User: The target is the RNA-binding protein KhpA from unclassified Elusimicrobiota, possibly just one domain of it.

Target sequence: MKELVEYIVKSLVDNSKEVNISIDDSEIGKVIKIKVDDSDKGRIIGKQGKIIKAIRQVVAAAATKKNEKYRVEVLE

Starting antibody Fv: VH: EVQLVQSGGDLVQPGGSLRLSCAVSGFKVEYRHITWVRQAPGRGLEWVSLIYDDGDTKYADSVKGRFTISRDNSKNTLYLQMNSLRVEDTAVYYCARLIFPGRTGGQSDYWGQGTLVTVSS VL: DIQMTQSPSALSASVGDRVTITCQASQDIEEDLNWYQQKPGKAPKLLIYDANRLKTGVPSRFSGGGSGTDFTFTISSLQPEDIATYYCHQSYDDPTTFGQGTKVELK

Computed backbone of the complex, before any changes:
Amino acid sequence: MKELVEYIVKSLVDNSKEVNISIDDSEIGKVIKIKVDDSDKGRIIGKQGKIIKAIRQVVAAAATKKNEKYRVEVLE
Amino acid sequence: EVQLVQSGGDLVQPGGSLRLSCAVSGFKVEYRHITWVRQAPGRGLEWVSLIYDDGDTKYADSVKGRFTISRDNSKNTLYLQMNSLRVEDTAVYYCARLIFPGRTGGQSDYWGQGTLVTVSS
Amino acid sequence: DIQMTQSPSALSASVGDRVTITCQASQDIEEDLNWYQQKPGKAPKLLIYDANRLKTGVPSRFSGGGSGTDFTFTISSLQPEDIATYYCHQSYDDPTTFGQGTKVELK
């Protein structure tokens, strides 16, 4: 999961070296935390949130294969 | 610390023009989507305009063709140029930065203090 | 444009009362519904985003719920500092739009 999200995010941003993906466990499920350079935050969200929504859909599809549920967050 | 400091509010006559400014600190104005929202006296909130990080813009139908959102990246400042002003444009105008980590990034977490625009004869 | 219908337009309640405000969207907006608090002369303050997520630093007496077209905002035990106008807001599609507001007053 982490490598999948890292691959996708690095292909979308200008500053791929600043990309950091972490996964935290919580009582309600796993949380994927996306850190990108501040200049890339608008790009990861996209207009009307279309990019971040698409990332969430890819994660949901991959999580179904593993019988898991994930939340996706973009860190400040 | 993120701050949005507004200026440029005034009393103008119908048909007049005015430019509002929103000086930004704590982030670069071109790194986020930023919006203008207005509130007529005693009324609710109404979205006015948006500039995306890539510079594309959107406008409410009520202001389209009369208002222009822009930014000056070297001054880290957002502008709203208001032309052909009408009495119904009388409002407090707010600039606001869009938030992370919301689902759409369409929430506003930091707001300017507001500036009053009065359009009256 | 997506219309947001908020109810009631005003209410009076005593300290400690449970307060509930509803918001209805003119189309399915998933969970892209936010709640703002505004006090006189101040900018709006975001309390709840994504229908039910509290912004950091917001007291736990505030909560939100719903999805699709029907949403609720609740103050479990009204405090004097909660006297304000509350707005729902959809961030599903541009232009984003607000409800008309609910003024909460002390009885």

How does this design sit?

Advisor: Every structure and binding effect here is computed, not measured. Numbering runs sequentially along the heavy chain (HC), light chain (LC) and target.

HC Tyr31 rests against target Asp38 and Ser39. HC Arg32 forms salt bridges with target Asp38 and Glu76, while HC His33 and Phe100 meet target Gly42 and Ile45, respectively. HC Tyr52, Asp54 and Asp56 gather around target Lys47. The LC reaches target Gln48, Lys53 and Arg71.

User: What happens to affinity with HC F100R?

Advisor: Predicted affinity holds steady. Arginine lies against target Ile45 as phenylalanine does, but the pose shifts. LC Asp32 gains a salt bridge to target Arg56 and HC Arg32 loses its bridge to target Asp38, perhaps an even trade. The starting design stays.

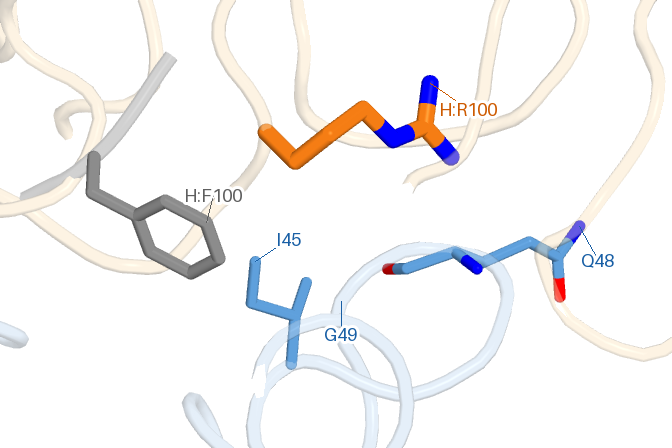
HC F100R near target Ile45, Gln48 and Gly49, with the old binder laid onto the new pose (old side chain gray, new orange, target blue). In every panel, a dashed line is a polar contact in that particular model; only those that persist from model to model count as bonds in the text.

User: Is the candidate with HC R32N and LC D93L expected to keep, gain or lose binding?

Advisor: It is likely to lose a great deal. The substitutions remove the charge behind HC Arg32's salt bridges and the group that hydrogen-bonds LC Asp93 to target Gln48. No reliable pose emerges, and either change could be responsible.

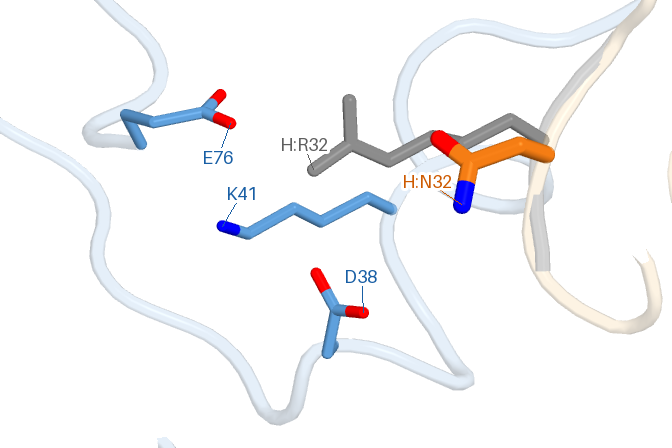
HC R32N overlaid on the earlier pose, with target Asp38, Lys41 and Glu76.

User: Give me a call on HC D54E with HC D56Q: keep, cut or indifferent?

Advisor: Cut; predicted binding worsens sharply. Both aspartates pair with target Lys47. Glutamate keeps the charge but is longer, and glutamine is neutral, so reach and charge may both matter. The placement is too uncertain to check.

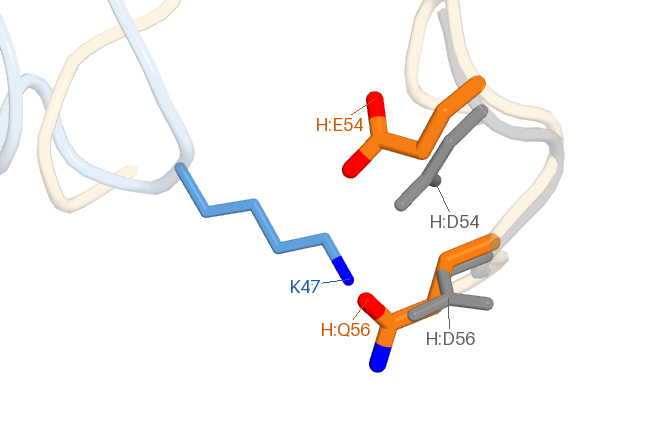
HC D54E and D56Q overlaid on the earlier pose, with target Lys47.

User: Any binding penalty from HC D54S with HC T104V?

Advisor: Yes, a large predicted penalty, with no trustworthy pose. Serine cannot supply the salt bridge to target Lys47, and valine removes a hydroxyl from a threonine that only grazes the target. The lost charge is the likelier cause, though it isn't isolated.

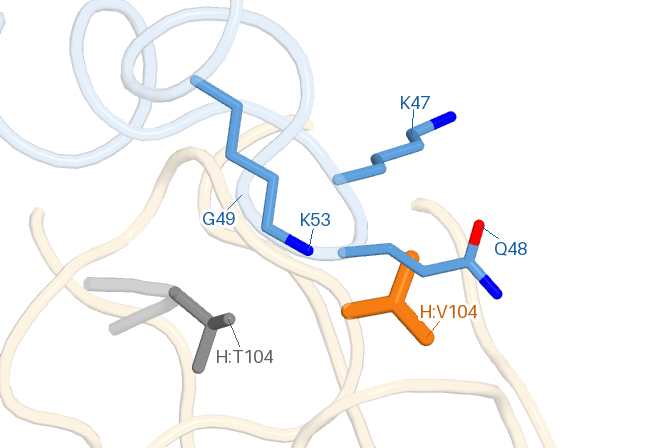
HC T104V overlaid on the earlier pose, with target Lys47, Gln48, Gly49 and Lys53.

User: What does HC P101S do to affinity?

Advisor: Computed affinity stays about level. Proline only brushes target Arg56 and Val74, whereas serine's backbone hydrogen-bonds to target Glu76. Losses elsewhere, including HC Arg32's bridge to target Asp38, may offset that. It isn't carried forward.

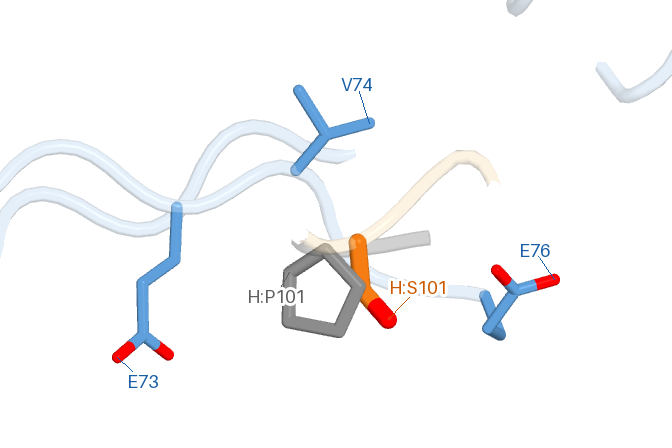
HC P101S with target Glu73, Val74 and Glu76.

User: Should HC Y31E keep, gain or lose binding?

Advisor: It is likely to lose binding. Glutamate still lies against target Asp38 and Ser39, but it puts a negative charge beside Asp38, where tyrosine is neutral. Repulsion is a plausible cause, and HC Arg32's bridge to that aspartate also disappears.

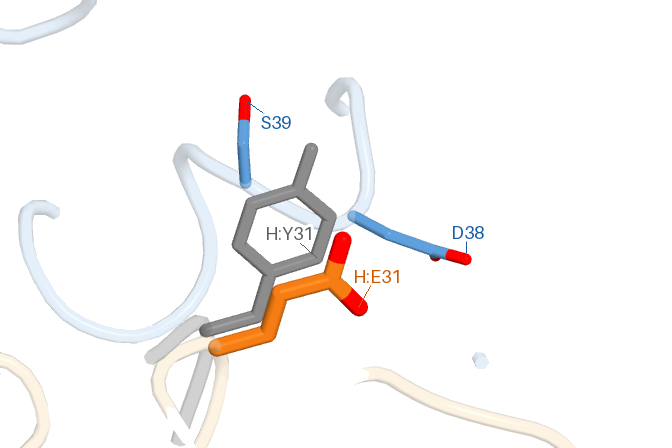
HC Y31E with target Asp38 and Ser39.

User: Keep or cut HC R32L with LC R53K?

Advisor: Cut; modelled binding worsens. Leucine touches target Lys41 but gives up the bridges to target Asp38 and Glu76. LC Lys53 sits against target Arg71 much as the arginine does. That points toward the HC substitution, without proving it.

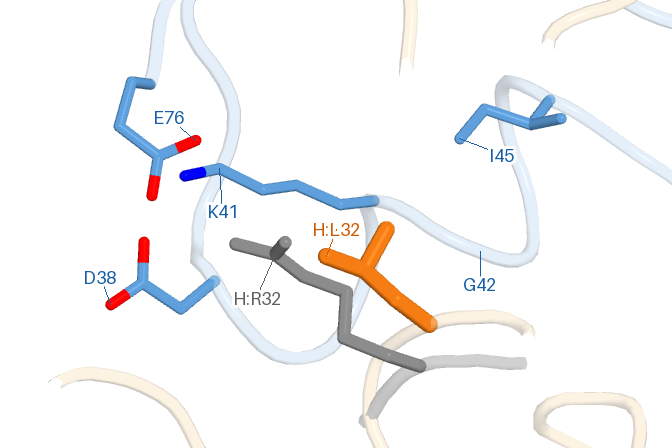
HC R32L with target Asp38, Lys41, Gly42, Ile45 and Glu76.

User: Is there a penalty for HC H33W with HC F100L?

Advisor: None; it's a predicted bonus, and this becomes the best design so far. Histidine touches target Gly42 and hydrogen-bonds to the Gly46 backbone, while tryptophan spreads across target Gly42, Ile45, Gly46 and Lys47. Glycines leave the backbone exposed, which probably suits a broad, flat ring. HC Leu100 contacts target Glu76 instead of Ile45. The two substitutions share the credit.

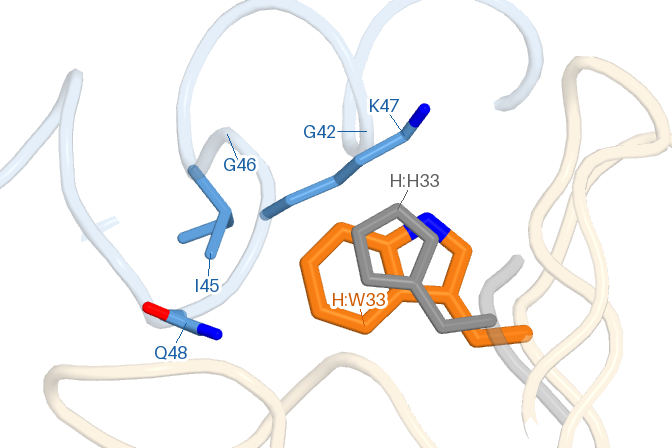
HC H33W with target Gly42, Ile45, Gly46, Lys47 and Gln48.

User: What happens to affinity when HC L100R is added?

Advisor: Predicted affinity falls. Leucine sits against target Glu76, whereas arginine only skims Val74 and Glu76, forming no salt bridge. Arginine is tolerated here in the starting design, so its effect seems to depend on the surroundings.

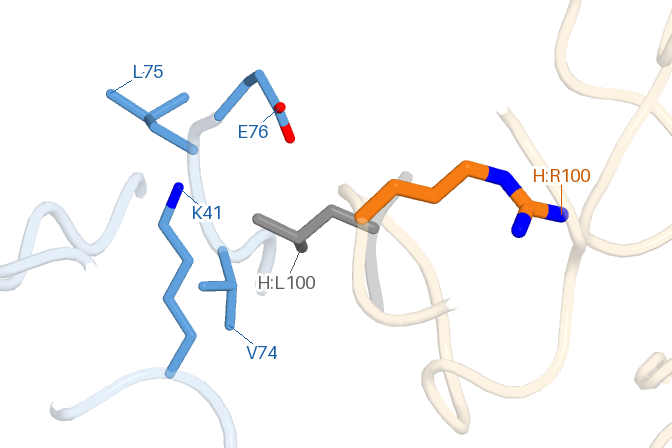
HC L100R with target Lys41, Val74, Leu75 and Glu76.

User: Would HC Y31W with HC D54G keep, gain or lose binding?

Advisor: It is likely to lose heavily. Tryptophan covers target Asp38 and Ser39 just as tyrosine does, but glycine abandons the salt bridge to target Lys47. Suspicion again falls on losing HC Asp54.

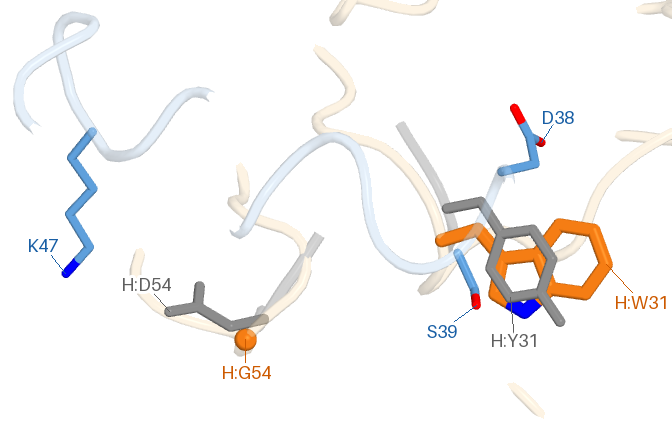
HC Y31W and D54G with target Asp38, Ser39 and Lys47.

User: What's your call on HC F27Y with HC D56R?

Advisor: Cut; computed binding is far worse, and the complex has no dependable arrangement. HC Phe27 is only at the fringe of target Asp38. Arginine, however, replaces a salt-bridge partner of target Lys47 with a like charge, which seems the greater disruption.

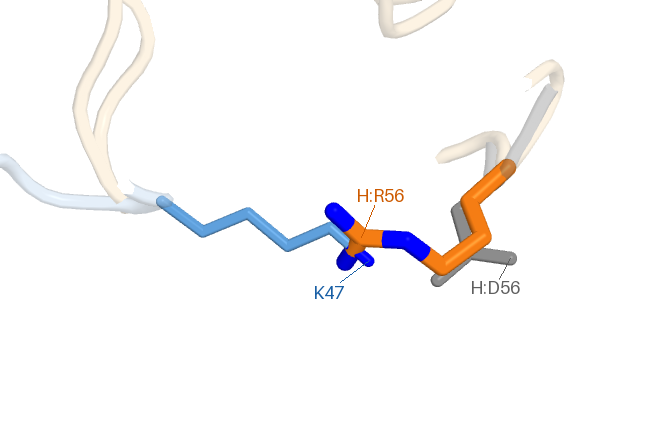
HC D56R overlaid on the earlier pose, with target Lys47.

User: Any penalty from HC R32K with LC Y92G?

Advisor: Yes, a large one is predicted. Lysine keeps the bridge to target Asp38 but not to Glu76, and remains near the positive target Lys41. Glycine removes a ring that brushes target Gln48 and Lys53, and neighbouring LC Asp93 loses its hydrogen bond to that glutamine. Either substitution could contribute.

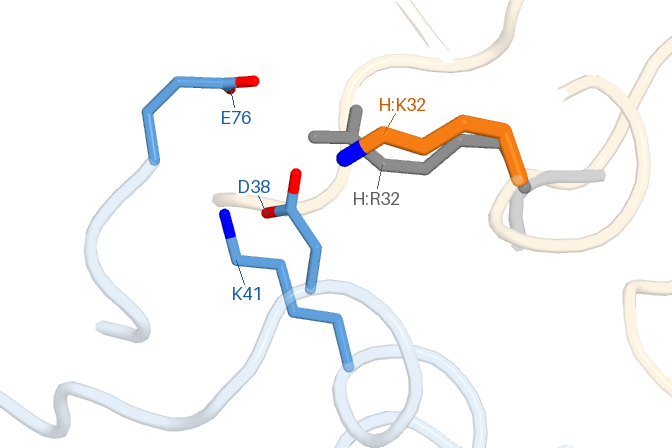
HC R32K with target Asp38, Lys41 and Glu76.

User: How does affinity respond to HC R32Y?

Advisor: Predicted affinity rises, making this the best design so far. Tyrosine gives up the salt bridges and only lightly touches target Asp38 and Lys41. It removes a positive charge near Lys41, but so do asparagine and leucine, whose paired candidates fare worse. The contacts don't readily explain this gain.

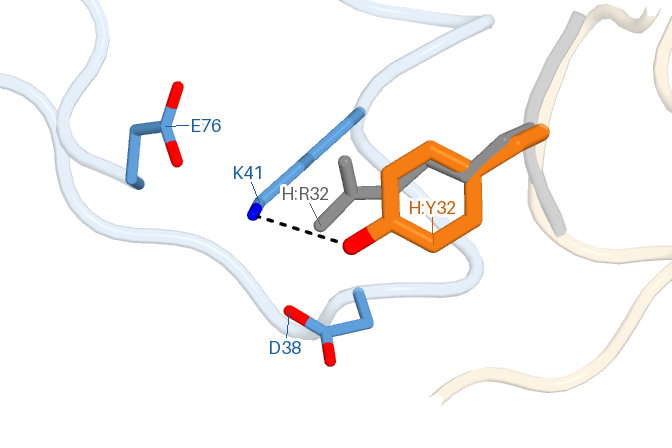
HC R32Y with target Asp38, Lys41 and Glu76.

User: Is HC P101W expected to keep, gain or lose binding?

Advisor: It is likely to keep it, with no clear gain, so it isn't adopted here. Proline contacts target Glu76; tryptophan adds Val74, and HC Gly102 forms a backbone hydrogen bond with that valine. Losing LC Glu30's bridge to target Lys53 and HC Thr104's contact with target Gln48 may cancel the benefit.

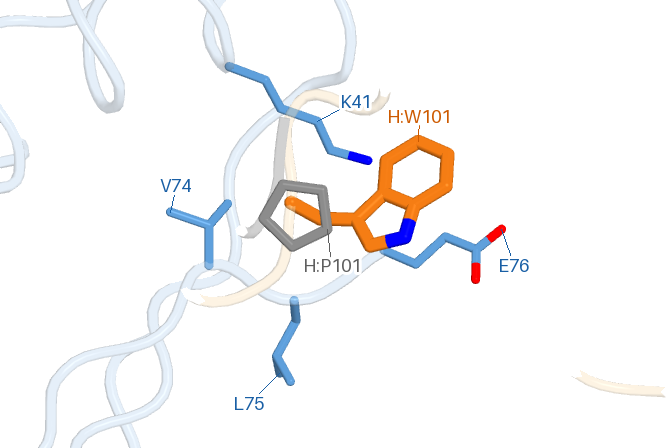
HC P101W with target Lys41, Val74, Leu75 and Glu76.

User: Keep, cut or indifferent on LC N52D?

Advisor: Indifferent; predicted binding is flat. Neither asparagine nor aspartate makes lasting contact with the target, so the added charge apparently has no partner. The asparagine stays.

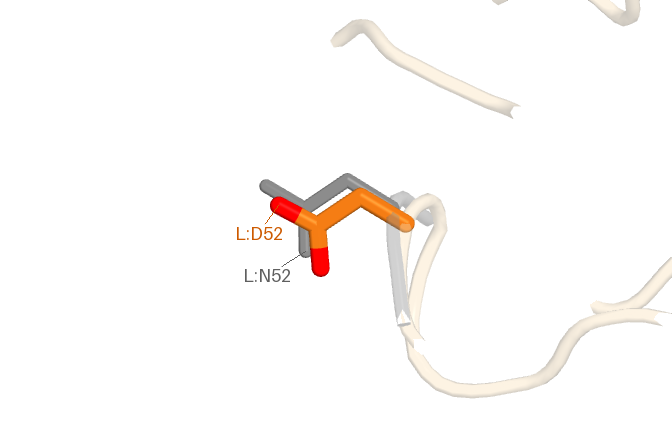
LC N52D, with no target residue close enough to draw.

User: Does HC W33S with LC D94H carry a penalty?

Advisor: Yes, a severe one in the predictions. Serine gives up tryptophan's whole footprint on target Gly42, Ile45, Gly46 and Lys47, and the pose shifts. Histidine hydrogen-bonds to target Gln48, which the aspartate only grazes, so the missing ring is the more plausible cause.

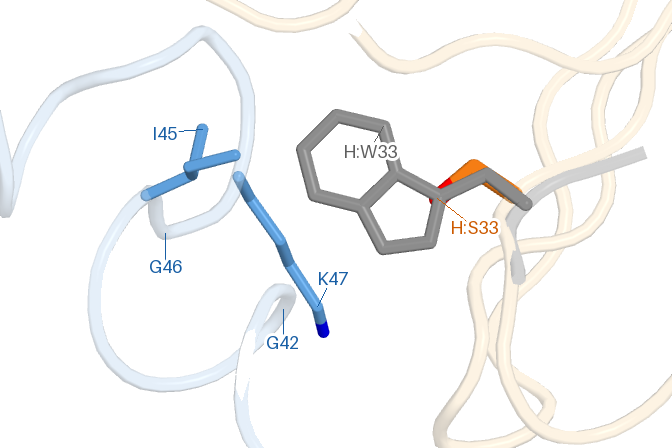
HC W33S with target Gly42, Ile45, Gly46 and Lys47.

User: What happens to affinity with HC P101W and HC G106L together?

Advisor: Predicted affinity rises, and this is now the best design so far. Tryptophan again covers target Val74 and Glu76, with the same backbone bond from HC Gly102. Leucine just reaches target Ile45, where glycine has no stable contact. Since P101W alone is neutral, G106L appears to tip the balance. So light a touch hardly explains that; leucine may also steady the loop.

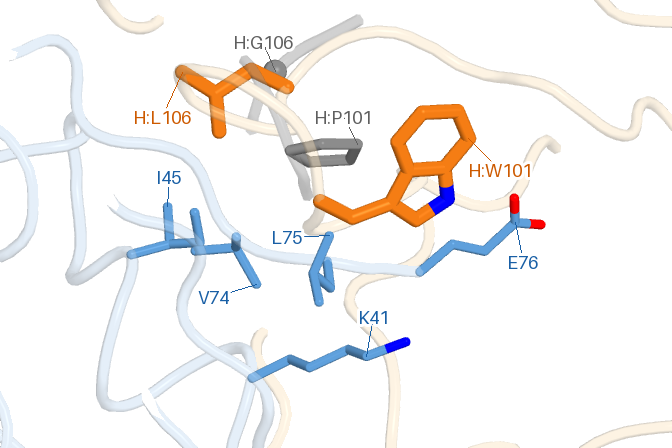
HC P101W and G106L with target Lys41, Ile45, Val74, Leu75 and Glu76.

User: Will HC L100F keep, gain or lose binding?

Advisor: It is likely to lose binding. Phenylalanine presses against target Lys41, Gly42 and Ile45, which leucine only skims, but HC Trp101 loses its contact with target Val74. The larger ring may pull its neighbour out of place, so leucine stays.

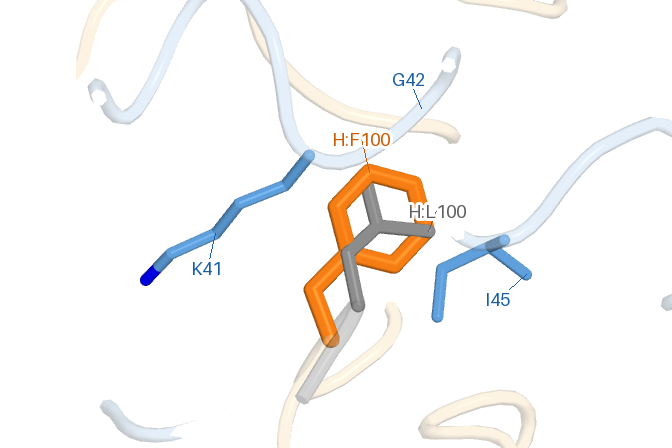
HC L100F with target Lys41, Gly42 and Ile45.

User: Which design is best overall?

Advisor: The one carrying HC R32Y, H33W, F100L, P101W and G106L, with the LC unchanged. Its predicted binding is far better than the starting design's, and its interface is modelled with confidence.

Final sequence: VH: EVQLVQSGGDLVQPGGSLRLSCAVSGFKVEYYWITWVRQAPGRGLEWVSLIYDDGDTKYADSVKGRFTISRDNSKNTLYLQMNSLRVEDTAVYYCARLILWGRTGLQSDYWGQGTLVTVSS VL: DIQMTQSPSALSASVGDRVTITCQASQDIEEDLNWYQQKPGKAPKLLIYDANRLKTGVPSRFSGGGSGTDFTFTISSLQPEDIATYYCHQSYDDPTTFGQGTKVELK

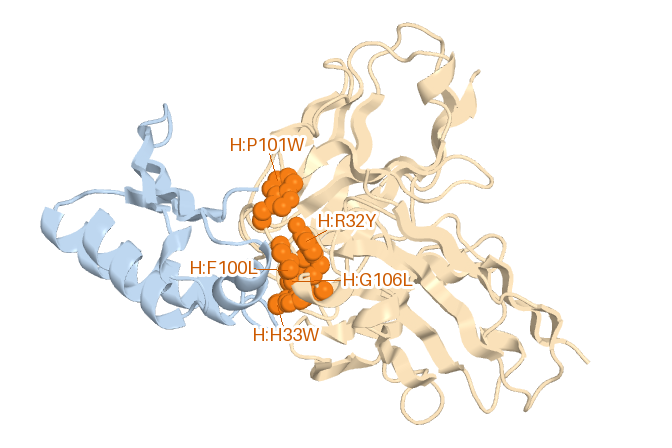
The whole final complex, with the target pale blue, the binder pale orange and side chains that differ from the start as orange spheres.

User: What does this target want from a binder?

Advisor: The predictions favor a broad aromatic at HC 33, covering target Gly42, Ile45, Gly46 and Lys47, and short acidic side chains at HC 54 and 56, pairing with that lysine beside HC Tyr52. Every candidate that replaces either aspartate fares far worse, though each carries a second substitution.

They also favor tyrosines at HC 31 and 32, and HC Trp101 over target Val74 and Glu76, accompanied by leucines at HC 100 and 106. The HC Gly102 and Arg103 backbones hydrogen-bond to target Val74 and Arg56. On the other chain, LC Glu31 and Arg53 complement the charges of target Arg71 and Glu73, while LC Tyr92 and Asp94 meet target Lys53 and Gln48.

The predictions argue against an acid at HC 31 beside target Asp38, lost or reversed charge around target Lys47, a small side chain at HC 33, and arginine or phenylalanine at HC 100 once the neighbouring tryptophans are being built in.